User: The target is a SKP1-like protein from Brassiceae, possibly a single domain: MEMFVLKSSDDESFEVDEAVVLQSQLLSNLFEDCSGARECKIEEVTGQVLSKVVEYCKSHVVDGGDSSSSSSAAGDALKKWDDKFITRMDLSMVLDLIMTANYLNIKGLFDLTCQRVADEIAACKDHKEIRTKFGIVSDYTAEEEAEGRDGDTCDDTIASEGVGYSCL

The starting antibody Fv, numbered sequentially along its heavy (H:) and light (L:) chains, is: VH: QVQLVQSGAEVKKPGASVKVSCKASGYTFTNYPINWMRQAPGQGLEWMGWIYPKDGYTTYADKFQGRVTFTLDTSISTAYMELSRLRSDDTAVYYCARAGAITGALEYWGQGTLVTVSS VL: DVVMTQSPLSLPVTLGQPASISCRSSQSLLGEFFLNSLHWYLQKPGQSPQLLIYLAYHQYSGVPDRFSGSGSGTDFTLKISRVEAEDVGVYYCMQTLTARPTFGQGTKLEIK

The predicted pose of the binder on its target:
Amino acid sequence: MEMFVLKSSDDESFEVDEAVVLQSQLLSNLFEDCSGARECKIEEVTGQVLSKVVEYCKSHVVDGGDSSSSSSAAGDALKKWDDKFITRMDLSMVLDLIMTANYLNIKGLFDLTCQRVADEIAACKDHKEIRTKFGIVSDYTAEEEAEGRDGDTCDDTIASEGVGYSCL
Amino acid sequence: QVQLVQSGAEVKKPGASVKVSCKASGYTFTNYPINWMRQAPGQGLEWMGWIYPKDGYTTYADKFQGRVTFTLDTSISTAYMELSRLRSDDTAVYYCARAGAITGALEYWGQGTLVTVSS
Amino acid sequence: DVVMTQSPLSLPVTLGQPASISCRSSQSLLGEFFLNSLHWYLQKPGQSPQLLIYLAYHQYSGVPDRFSGSGSGTDFTLKISRVEAEDVGVYYCMQTLTARPTFGQGTKLEIK
């Protein structure tokens, strides 16, 4: 079992095995391409966020990949673990994890955190509550330009995205 | 299974209006935006606008502002697009599509509705 | 509006060969969560468009592994590692960074 060291942007170190590294396409490619490398500093991710990433990945290691007979029971337990991990997580941490899972290309974590944000959006009663909860700035800074504008001035301001979280 | 089923093809004269329906199934209709696109024969995709079914909030592309109206009947999980004062260059296939809640990516598309405006 | 520019607009490819399609935006598509709000679609002849890649490089469910996306900011690429006959159609990029999504012009992929 090979051991690797992941360093955060603020120099916290995390020792992980190869099974954790393989869950990140970015890290897998990095260590495959850099012969002998066993340490990587991740400049984009704080130790607080990276510790959560490592926690997720350690809980999703499949020992030897031999899960044939225990897959349904292990899958149910993993589902419950995921729910416990994500459901009450602070929204700011969830958003940091989306960004980090996207950057590291950790599909399971990315899907889990995206679903958590989608659940937050679904719980909001209207688009205004969504904007308030996620800190999305309204494009209505163009209200100075008058009522009855076709919304053409809103296109020049990058404040919120379409109809999803990224689009509202 | 998520599905969007659109109303059938229409033939209209210039100056008329057309109303295309998009019936959604397999998911909670109010949780996801509905986008409308069109595609003239041999041309690219053109975004017309979107509606958020939870509160009816809409955004129209500038080109269609004043001619297009999006409406909903949430009791039957159906979105409508009405385009008025039709011209021959409005001849196109009209699509509805459901956007992902966070991504905005158009994951599920209706089958398309051909609207022909003949002079 | 954000302008999306695809190149090439016509792409004849020999079966089994790689293909690459470029999409450039008039502004950075890197959003508030550092997600690139750029998506790729394929419209096969006579069909509705179908999602291939979302957020620049995430492969949509059921999409073959030969399709991959890359890029960030203003420059994005869709790659097909080995073109098959079923890949014929028109490819579109689309941005959802702003509340007013826009499409590229499309790239018609043909087998020569």
């Amino acid at each position: 079992m090979e051991m690797f060291v992941l360093k955060s942007s603020d120099d916290e170190s995390f020792e992980v095995d190869e099974a954790v590294v393989l869950q990140s396409q970015l890290l897998s490619n990095l260590f495959e391409d850099c012969s002998g490398a066993r340490e990587c500093k991740i400049e984009e991710v704080t130790g607080q966020v990276l510790s959560k990433v490592v926690e997720y990945c350690k809980s999703h290691v499949v020992d030897g990949g031999d899960s044939s007979s225990s897959s349904s029971a292990a899958g149910d337990a993993l589902k419950k673990w995921d729910d416990k991990f994500i459901t009450r997580m602070d929204l700011s941490m969830v958003l940091d994890l989306i960004m980090t899972a996207n950057y590291l290309n950790i599909k399971g974590l990315f899907d889990l955190t995206c679903q958590r944000v989608a659940d937050e959006i679904a719980a909001c009663k209207d688009h205004k509550e969504i904007r308030t909860k996620f800190g999305i700035v309204s494009d209505y800074t163009a209200e100075e330009e008058a009522e009855g504008r076709d919304g053409d001035t809103c296109d020049d301001t990058i404040a919120s995205e379409g109809v999803g979280y990224s689009c509202l | 299974q998520v599905q969007l089923v659109q109303s059938g093809a229409e033939v209209k004269k210039p100056g008329a209006s057309v109303k295309v329906s998009c019936k959604a199934s397999g998911y909670t209709f109010t949780n996801y935006p509905i986008n409308w696109m069109r595609q003239a024969p041999g041309q690219g995709l053109e975004w017309m606008g979107w509606i958020y079914p939870k509160d009816g909030y809409t955004t129209y592309a500038d080109k269609f502002q004043g001619r297009v109206t999006f409406t909903l009947d949430t009791s039957i999980s159906t979105a409508y697009m009405e385009l008025s004062r039709l011209r021959s260059d409005d001849t196109a296939v009209y699509y509805c599509a459901r956007a992902g809640a966070i991504t905005g990516a158009l994951e599920y598309w209706g089958q398309g509705t051909l609207v022909t405006v003949s002079s | 509006d954000v302008v999306m520019t695809q190149s090439p607009l016509s792409l004849p490819v020999t079966l089994g060969q790689p293909a690459s399609i470029s999409c450039r935006s008039s502004q950075s598509l890197l959003g508030e969560f550092f997600l690139n709000s750029l998506h790729w679609y394929l419209q096969k002849p006579g069909q509705s468009p179908q999602l291939l890649i979302y957020l620049a490089y995430h492969q949509y469910s059921g999409v073959p592994d030969r399709f991959s996306g890359s890029g960030s900011g203003t420059d994005f690429t869709l790659k097909i590692s080995r073109v098959e006959a079923e890949d014929v159609g028109v490819y579109y990029c689309m941005q959802t960074l702003t509340a007013r999504p826009t499409f590229g012009q499309g790239t018609k992929l043909e087998i020569k």

All structures and effects here are computational predictions assessed at the interface, not measurements.

Could L:Y57F give the binder a tighter hold on the target?

Expert: Yes, a tighter hold is predicted. Removing the hydroxyl from this CDR-L2 ring costs its hydrogen bonds to target Asn102, while packing against Asn102 and Asn105 remains. The pose shifts, and L:Leu35 and L:His58 lose their packing against target Ile98 and Asn102, respectively. The hydroxyl appears dispensable, though these losses do not explain the gain. The change is carried forward.

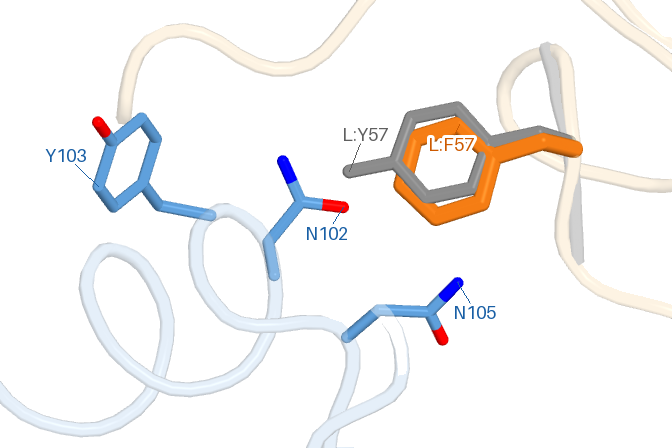
L:Y57F is shown with the old side chain gray, the new one orange, and target Asn102, Tyr103 and Asn105 blue. Here and below, any dashes link polar atoms that lie close in one sampled model; some don't hold up in repeat predictions, and the text doesn't count them.

User: Is H:D55Y with L:T98I a gain-of-affinity pair?

Expert: No, it sharply reduces predicted affinity, and both changes are dropped. H:Asp55 in CDR-H2 sits near the like charge of target Asp126, but hydrogen-bonds to the backbone and side chain of target His127. L:Thr98 in CDR-L3 only grazes target Ser166 and Cys167. The candidate cannot be placed reliably. A bulky ring may disrupt the aspartate's bonds, but neither change can be blamed alone.

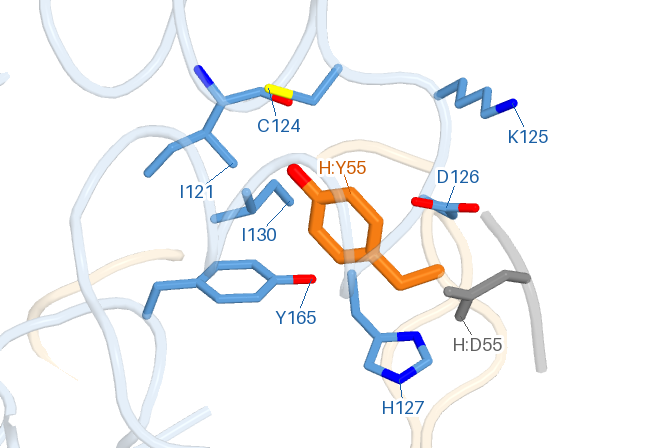
H:D55Y is laid onto the earlier pose, near target Lys125, Asp126 and His127.

User: In what direction, if any, would H:Y57G move binding?

Expert: Steeply downward, in the prediction. H:Tyr57 in CDR-H2 rests against target His127, and with glycine no dependable pose emerges. Glycine removes the ring's packing surface and makes the backbone more flexible, either of which could matter. Tyrosine stays.

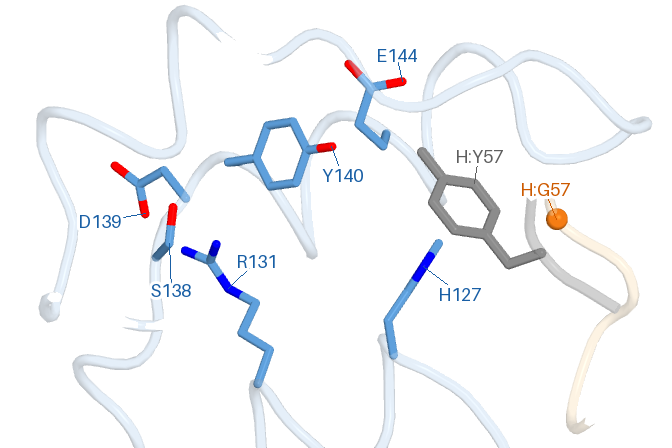
H:Y57G is shown with target His127, Arg131 and Tyr140.

User: Is the H:Y52N candidate likely to gain or lose affinity?

Expert: It is predicted to lose affinity and is set aside. H:Tyr52 in CDR-H2 lies against target His127 and Ile130, whereas asparagine hydrogen-bonds to the backbone of target Leu168. As the pose moves, H:Lys54 trades packing against target Lys125 for Ala122. The new polar bond probably does not repay the lost nonpolar surface.

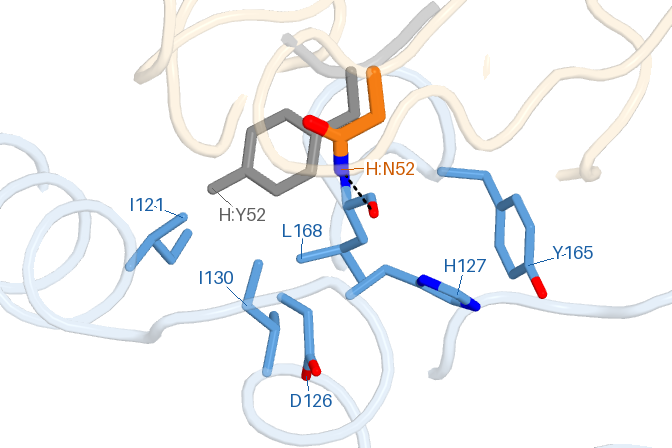
H:Y52N is shown with target His127, Ile130 and Leu168.

User: Could H:A101I tighten the hold?

Expert: No, the modelled hold is looser, so alanine stays. H:Ala101 in CDR-H3 meets Ala118 on a target helix. Isoleucine contacts target Ile121 instead, in a shifted pose. This suggests that a larger, branched side chain disturbs a close fit against the helix.

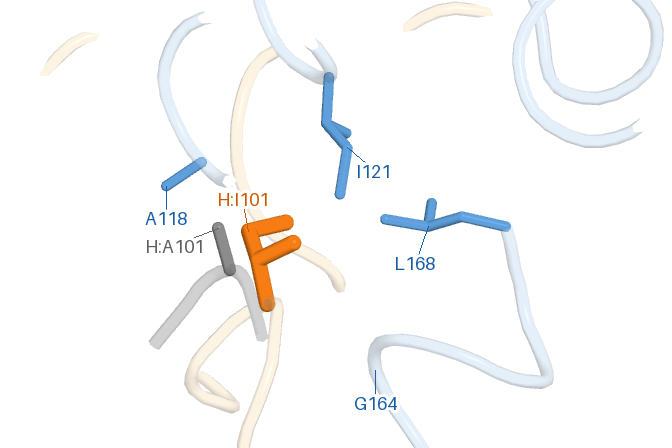
H:A101I is shown with target Ala118 and Ile121.

User: Is H:K54R a gain-of-affinity substitution?

Expert: No, computed affinity falls greatly. H:Lys54 in CDR-H2 hydrogen-bonds to the backbone of target Ala122 and Cys124, where a helix ends, and leans on Lys125. The arginine candidate has no trustworthy pose. Its charge is the same, so perhaps the broad guanidinium group fits poorly where lysine's compact amine sits. Lysine is retained.

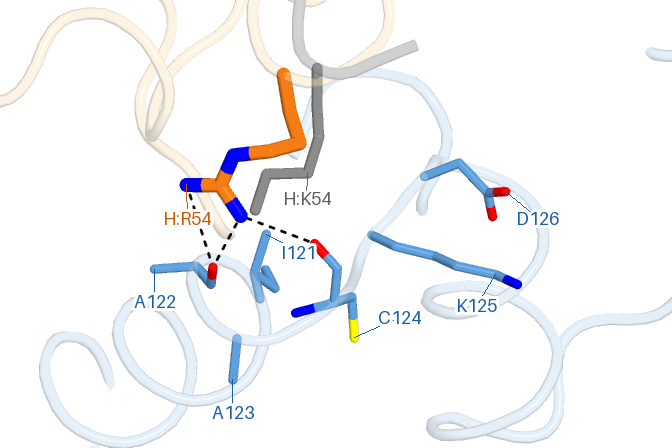
H:K54R is shown with target Ala122, Cys124 and Lys125.

User: Which way, if at all, would H:A101V move binding?

Expert: Downward, by prediction, and the change is not kept. Like isoleucine, valine exchanges target Ala118 for Ile121 and shifts the pose. Both branch right beside the backbone, and even valine's modest extra bulk seems hard to accommodate.

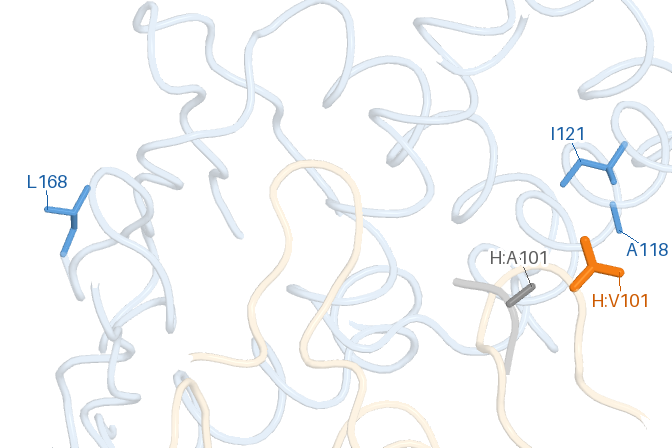
H:A101V is shown with target Ala118, Ile121 and Leu168.

User: Assess whether H:A101L with L:A99Y is likely to gain or lose affinity.

Expert: A loss is expected, and neither change is kept. Leucine reaches both target Ala118 and Ile121. In CDR-L3, L:Ala99 skims target Ser166 and Cys167, while tyrosine only brushes Arg149. In the altered pose, H:Asp55 loses its packing against target His127, and H:Ile102 its backbone-to-backbone hydrogen bond with target Gly164. Crowding at H:101 would fit the earlier results, but the tyrosine may contribute too.

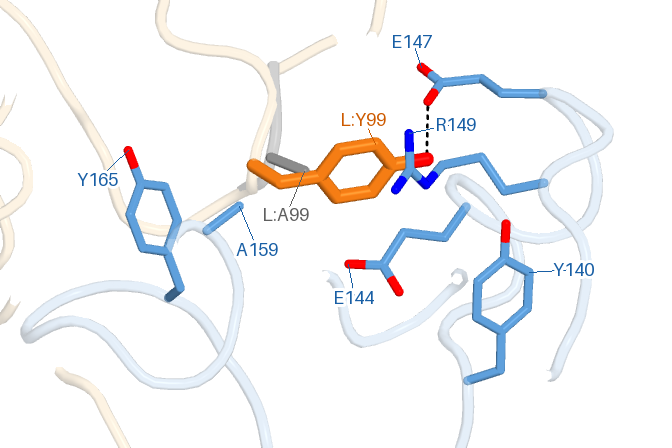
L:A99Y is shown with the old binder laid onto the new pose, near target Glu147, Arg149 and Tyr165.

User: Could H:G104V give a tighter hold?

Expert: No, the predicted hold is far looser. H:Gly104 in CDR-H3 makes only glancing contact with target Gly164, yet valine leaves the binder without a credible placement. That contact does not explain so large a loss; the loop may need glycine's small size or backbone freedom. Glycine stays.

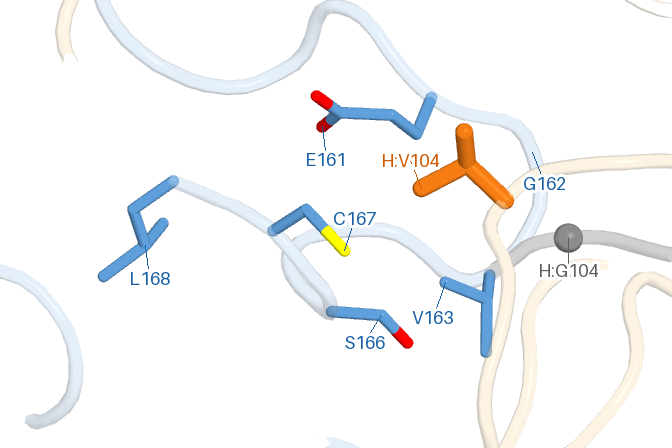
H:G104V is shown with target Gly162, Val163 and Ser166.

User: Is L:E32R a gain-of-affinity change?

Expert: Yes, predicted affinity improves. L:Glu32 in CDR-L1 hardly reaches target Glu161 and Gly162. Arginine packs against both and hydrogen-bonds to the backbone of target Phe134, although the pose shifts and L:Phe34 loses its packing against target Met99. The longer reach and a positive charge beside the target's glutamate plausibly help. This change joins L:Y57F in the best design so far.

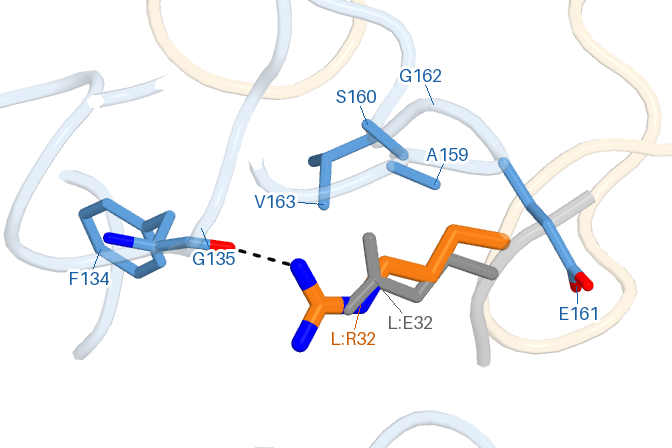
L:E32R is shown with target Phe134, Glu161 and Gly162.

User: In what direction, if any, would L:F33P move binding?

Expert: Far downward, as modelled, so phenylalanine stays. In the best design so far, L:Phe33 of CDR-L1 nestles against target Leu95, Met99 and Val163. Proline, in a shifted pose, merely grazes target Glu44 and Met99. It probably leaves this hydrophobic patch poorly covered and may also bend the loop.

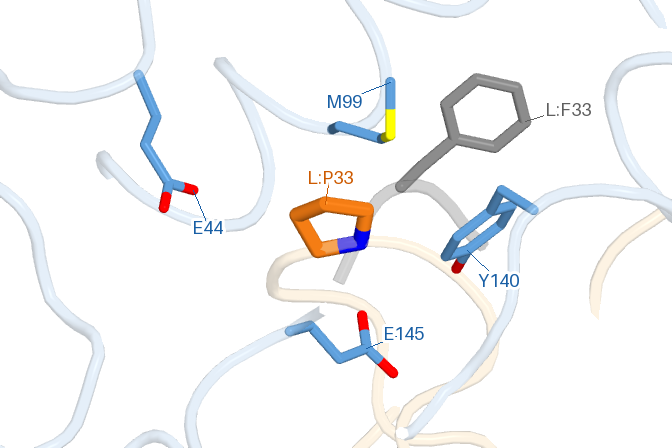
L:F33P is shown with the old binder laid onto the new pose, near target Glu44 and Met99.

User: Is H:Y52L likely to gain or lose affinity?

Expert: Likely neither; predicted affinity holds. Leucine keeps contact with target His127 and swaps Ile130 for Tyr165. The pose adjusts, adding packing of H:Pro33, H:Trp50 and H:Lys54 against target Tyr165, Leu168 and Ala122, respectively. Set beside asparagine, this suggests that nonpolar bulk matters more here than the ring itself. With no clear gain, tyrosine stays.

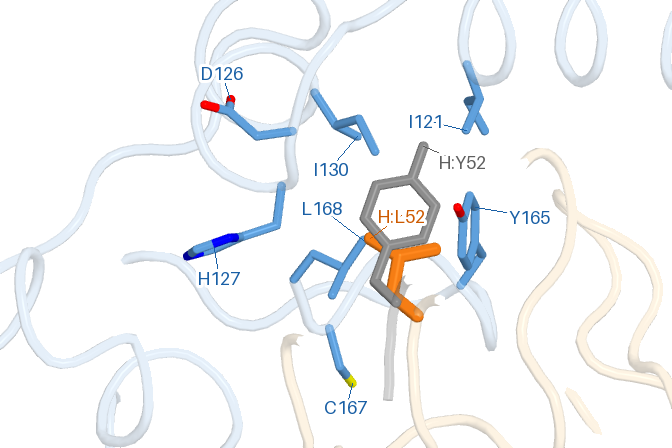
H:Y52L is shown with target His127, Ile130 and Tyr165.

User: Could H:N31D strengthen the hold?

Expert: No, the computed hold stays similar, and the change is not adopted. Both side chains touch target Ala122 from CDR-H1, despite a shift in pose. They are nearly the same shape, and the added charge seems to matter little here.

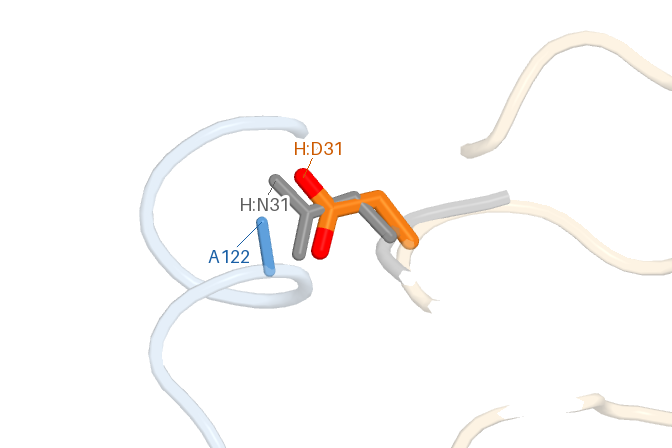
H:N31D is shown with target Ala122.

User: Is H:Y57D a gain-of-affinity substitution?

Expert: No, it greatly reduces predicted affinity and is discarded. In the best design so far, H:Tyr57 both rests on target His127 and hydrogen-bonds to Arg131. Aspartate could in principle pair with that arginine, but no reliable pose results. Together with the glycine result, this points to a need for tyrosine's reach and packing surface.

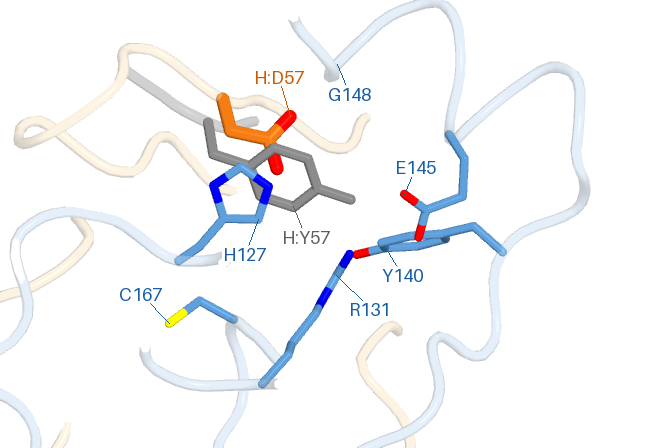
H:Y57D is laid onto the earlier pose, near target His127 and Arg131.

User: Which way, if at all, would L:F34Q with L:S37Y move binding?

Expert: Upward, in the prediction, and both CDR-L1 changes are kept. L:Phe34 lightly touches target Met99 and Asn102, and glutamine just brushes Asn102. L:Ser37 skims target Gly164, while tyrosine skims Gly162 and Val163. The firmer new contacts arise elsewhere as the pose shifts: H:Pro33 meets target Tyr165, and H:Trp50 and H:Tyr52 meet target Leu168. The benefit may be indirect, though similar contacts accompany H:Y52L without a gain. Neither change can be credited alone.

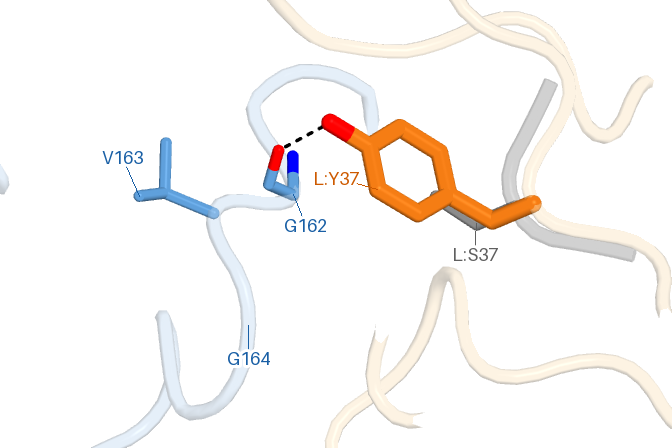
L:S37Y is shown with target Gly162, Val163 and Gly164.

User: Which design is best overall, and what does this target want from a binder?

Expert: The best carries L:E32R, L:F34Q, L:S37Y and L:Y57F. It is predicted to bind far better than the start, with moderate confidence in its interface: VH: QVQLVQSGAEVKKPGASVKVSCKASGYTFTNYPINWMRQAPGQGLEWMGWIYPKDGYTTYADKFQGRVTFTLDTSISTAYMELSRLRSDDTAVYYCARAGAITGALEYWGQGTLVTVSS VL: DVVMTQSPLSLPVTLGQPASISCRSSQSLLGRFQLNYLHWYLQKPGQSPQLLIYLAFHQYSGVPDRFSGSGSGTDFTLKISRVEAEDVGVYYCMQTLTARPTFGQGTKLEIK

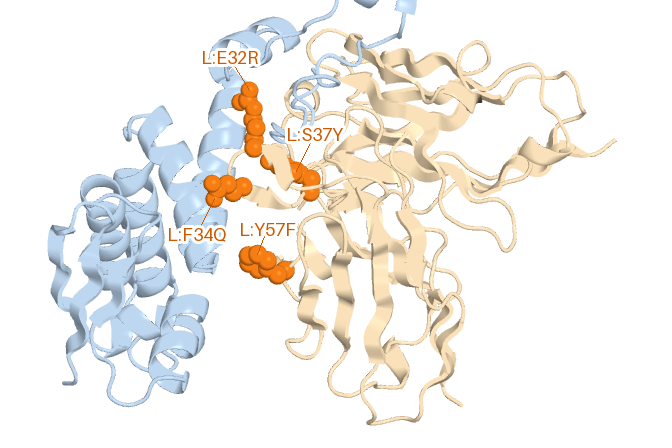
The whole final complex shows the target in pale blue, the binder in pale orange, and side chains differing from the start as orange spheres.

On the heavy chain, the predictions favor lysine at H:54 for the backbone of target Ala122 and Cys124, tyrosine at H:57 for target His127 and Arg131, and a sizeable packing residue, tyrosine or leucine, at H:52. H:Asp55 also bonds to target His127, though its only replacement comes in a pair. Alanine at H:101 and glycine at H:104 are favored, near H:Ile102's contacts with target Cys114, Val117 and Val163.

On the light chain, they favor phenylalanine at L:33 against target Leu95 and Met99, phenylalanine at L:57 against target Asn102 and Asn105, and arginine at L:32, which forms a salt bridge with target Glu161 in the final model. L:Gln34 and L:Tyr37 are favored together. L:Leu35, L:Tyr54, L:Leu55 and L:His58 surround target Phe110, but no candidate varies them.

The predictions argue against adding bulk at H:101 or H:104, removing the ring at H:57, or placing asparagine at H:52, arginine at H:54 or proline at L:33.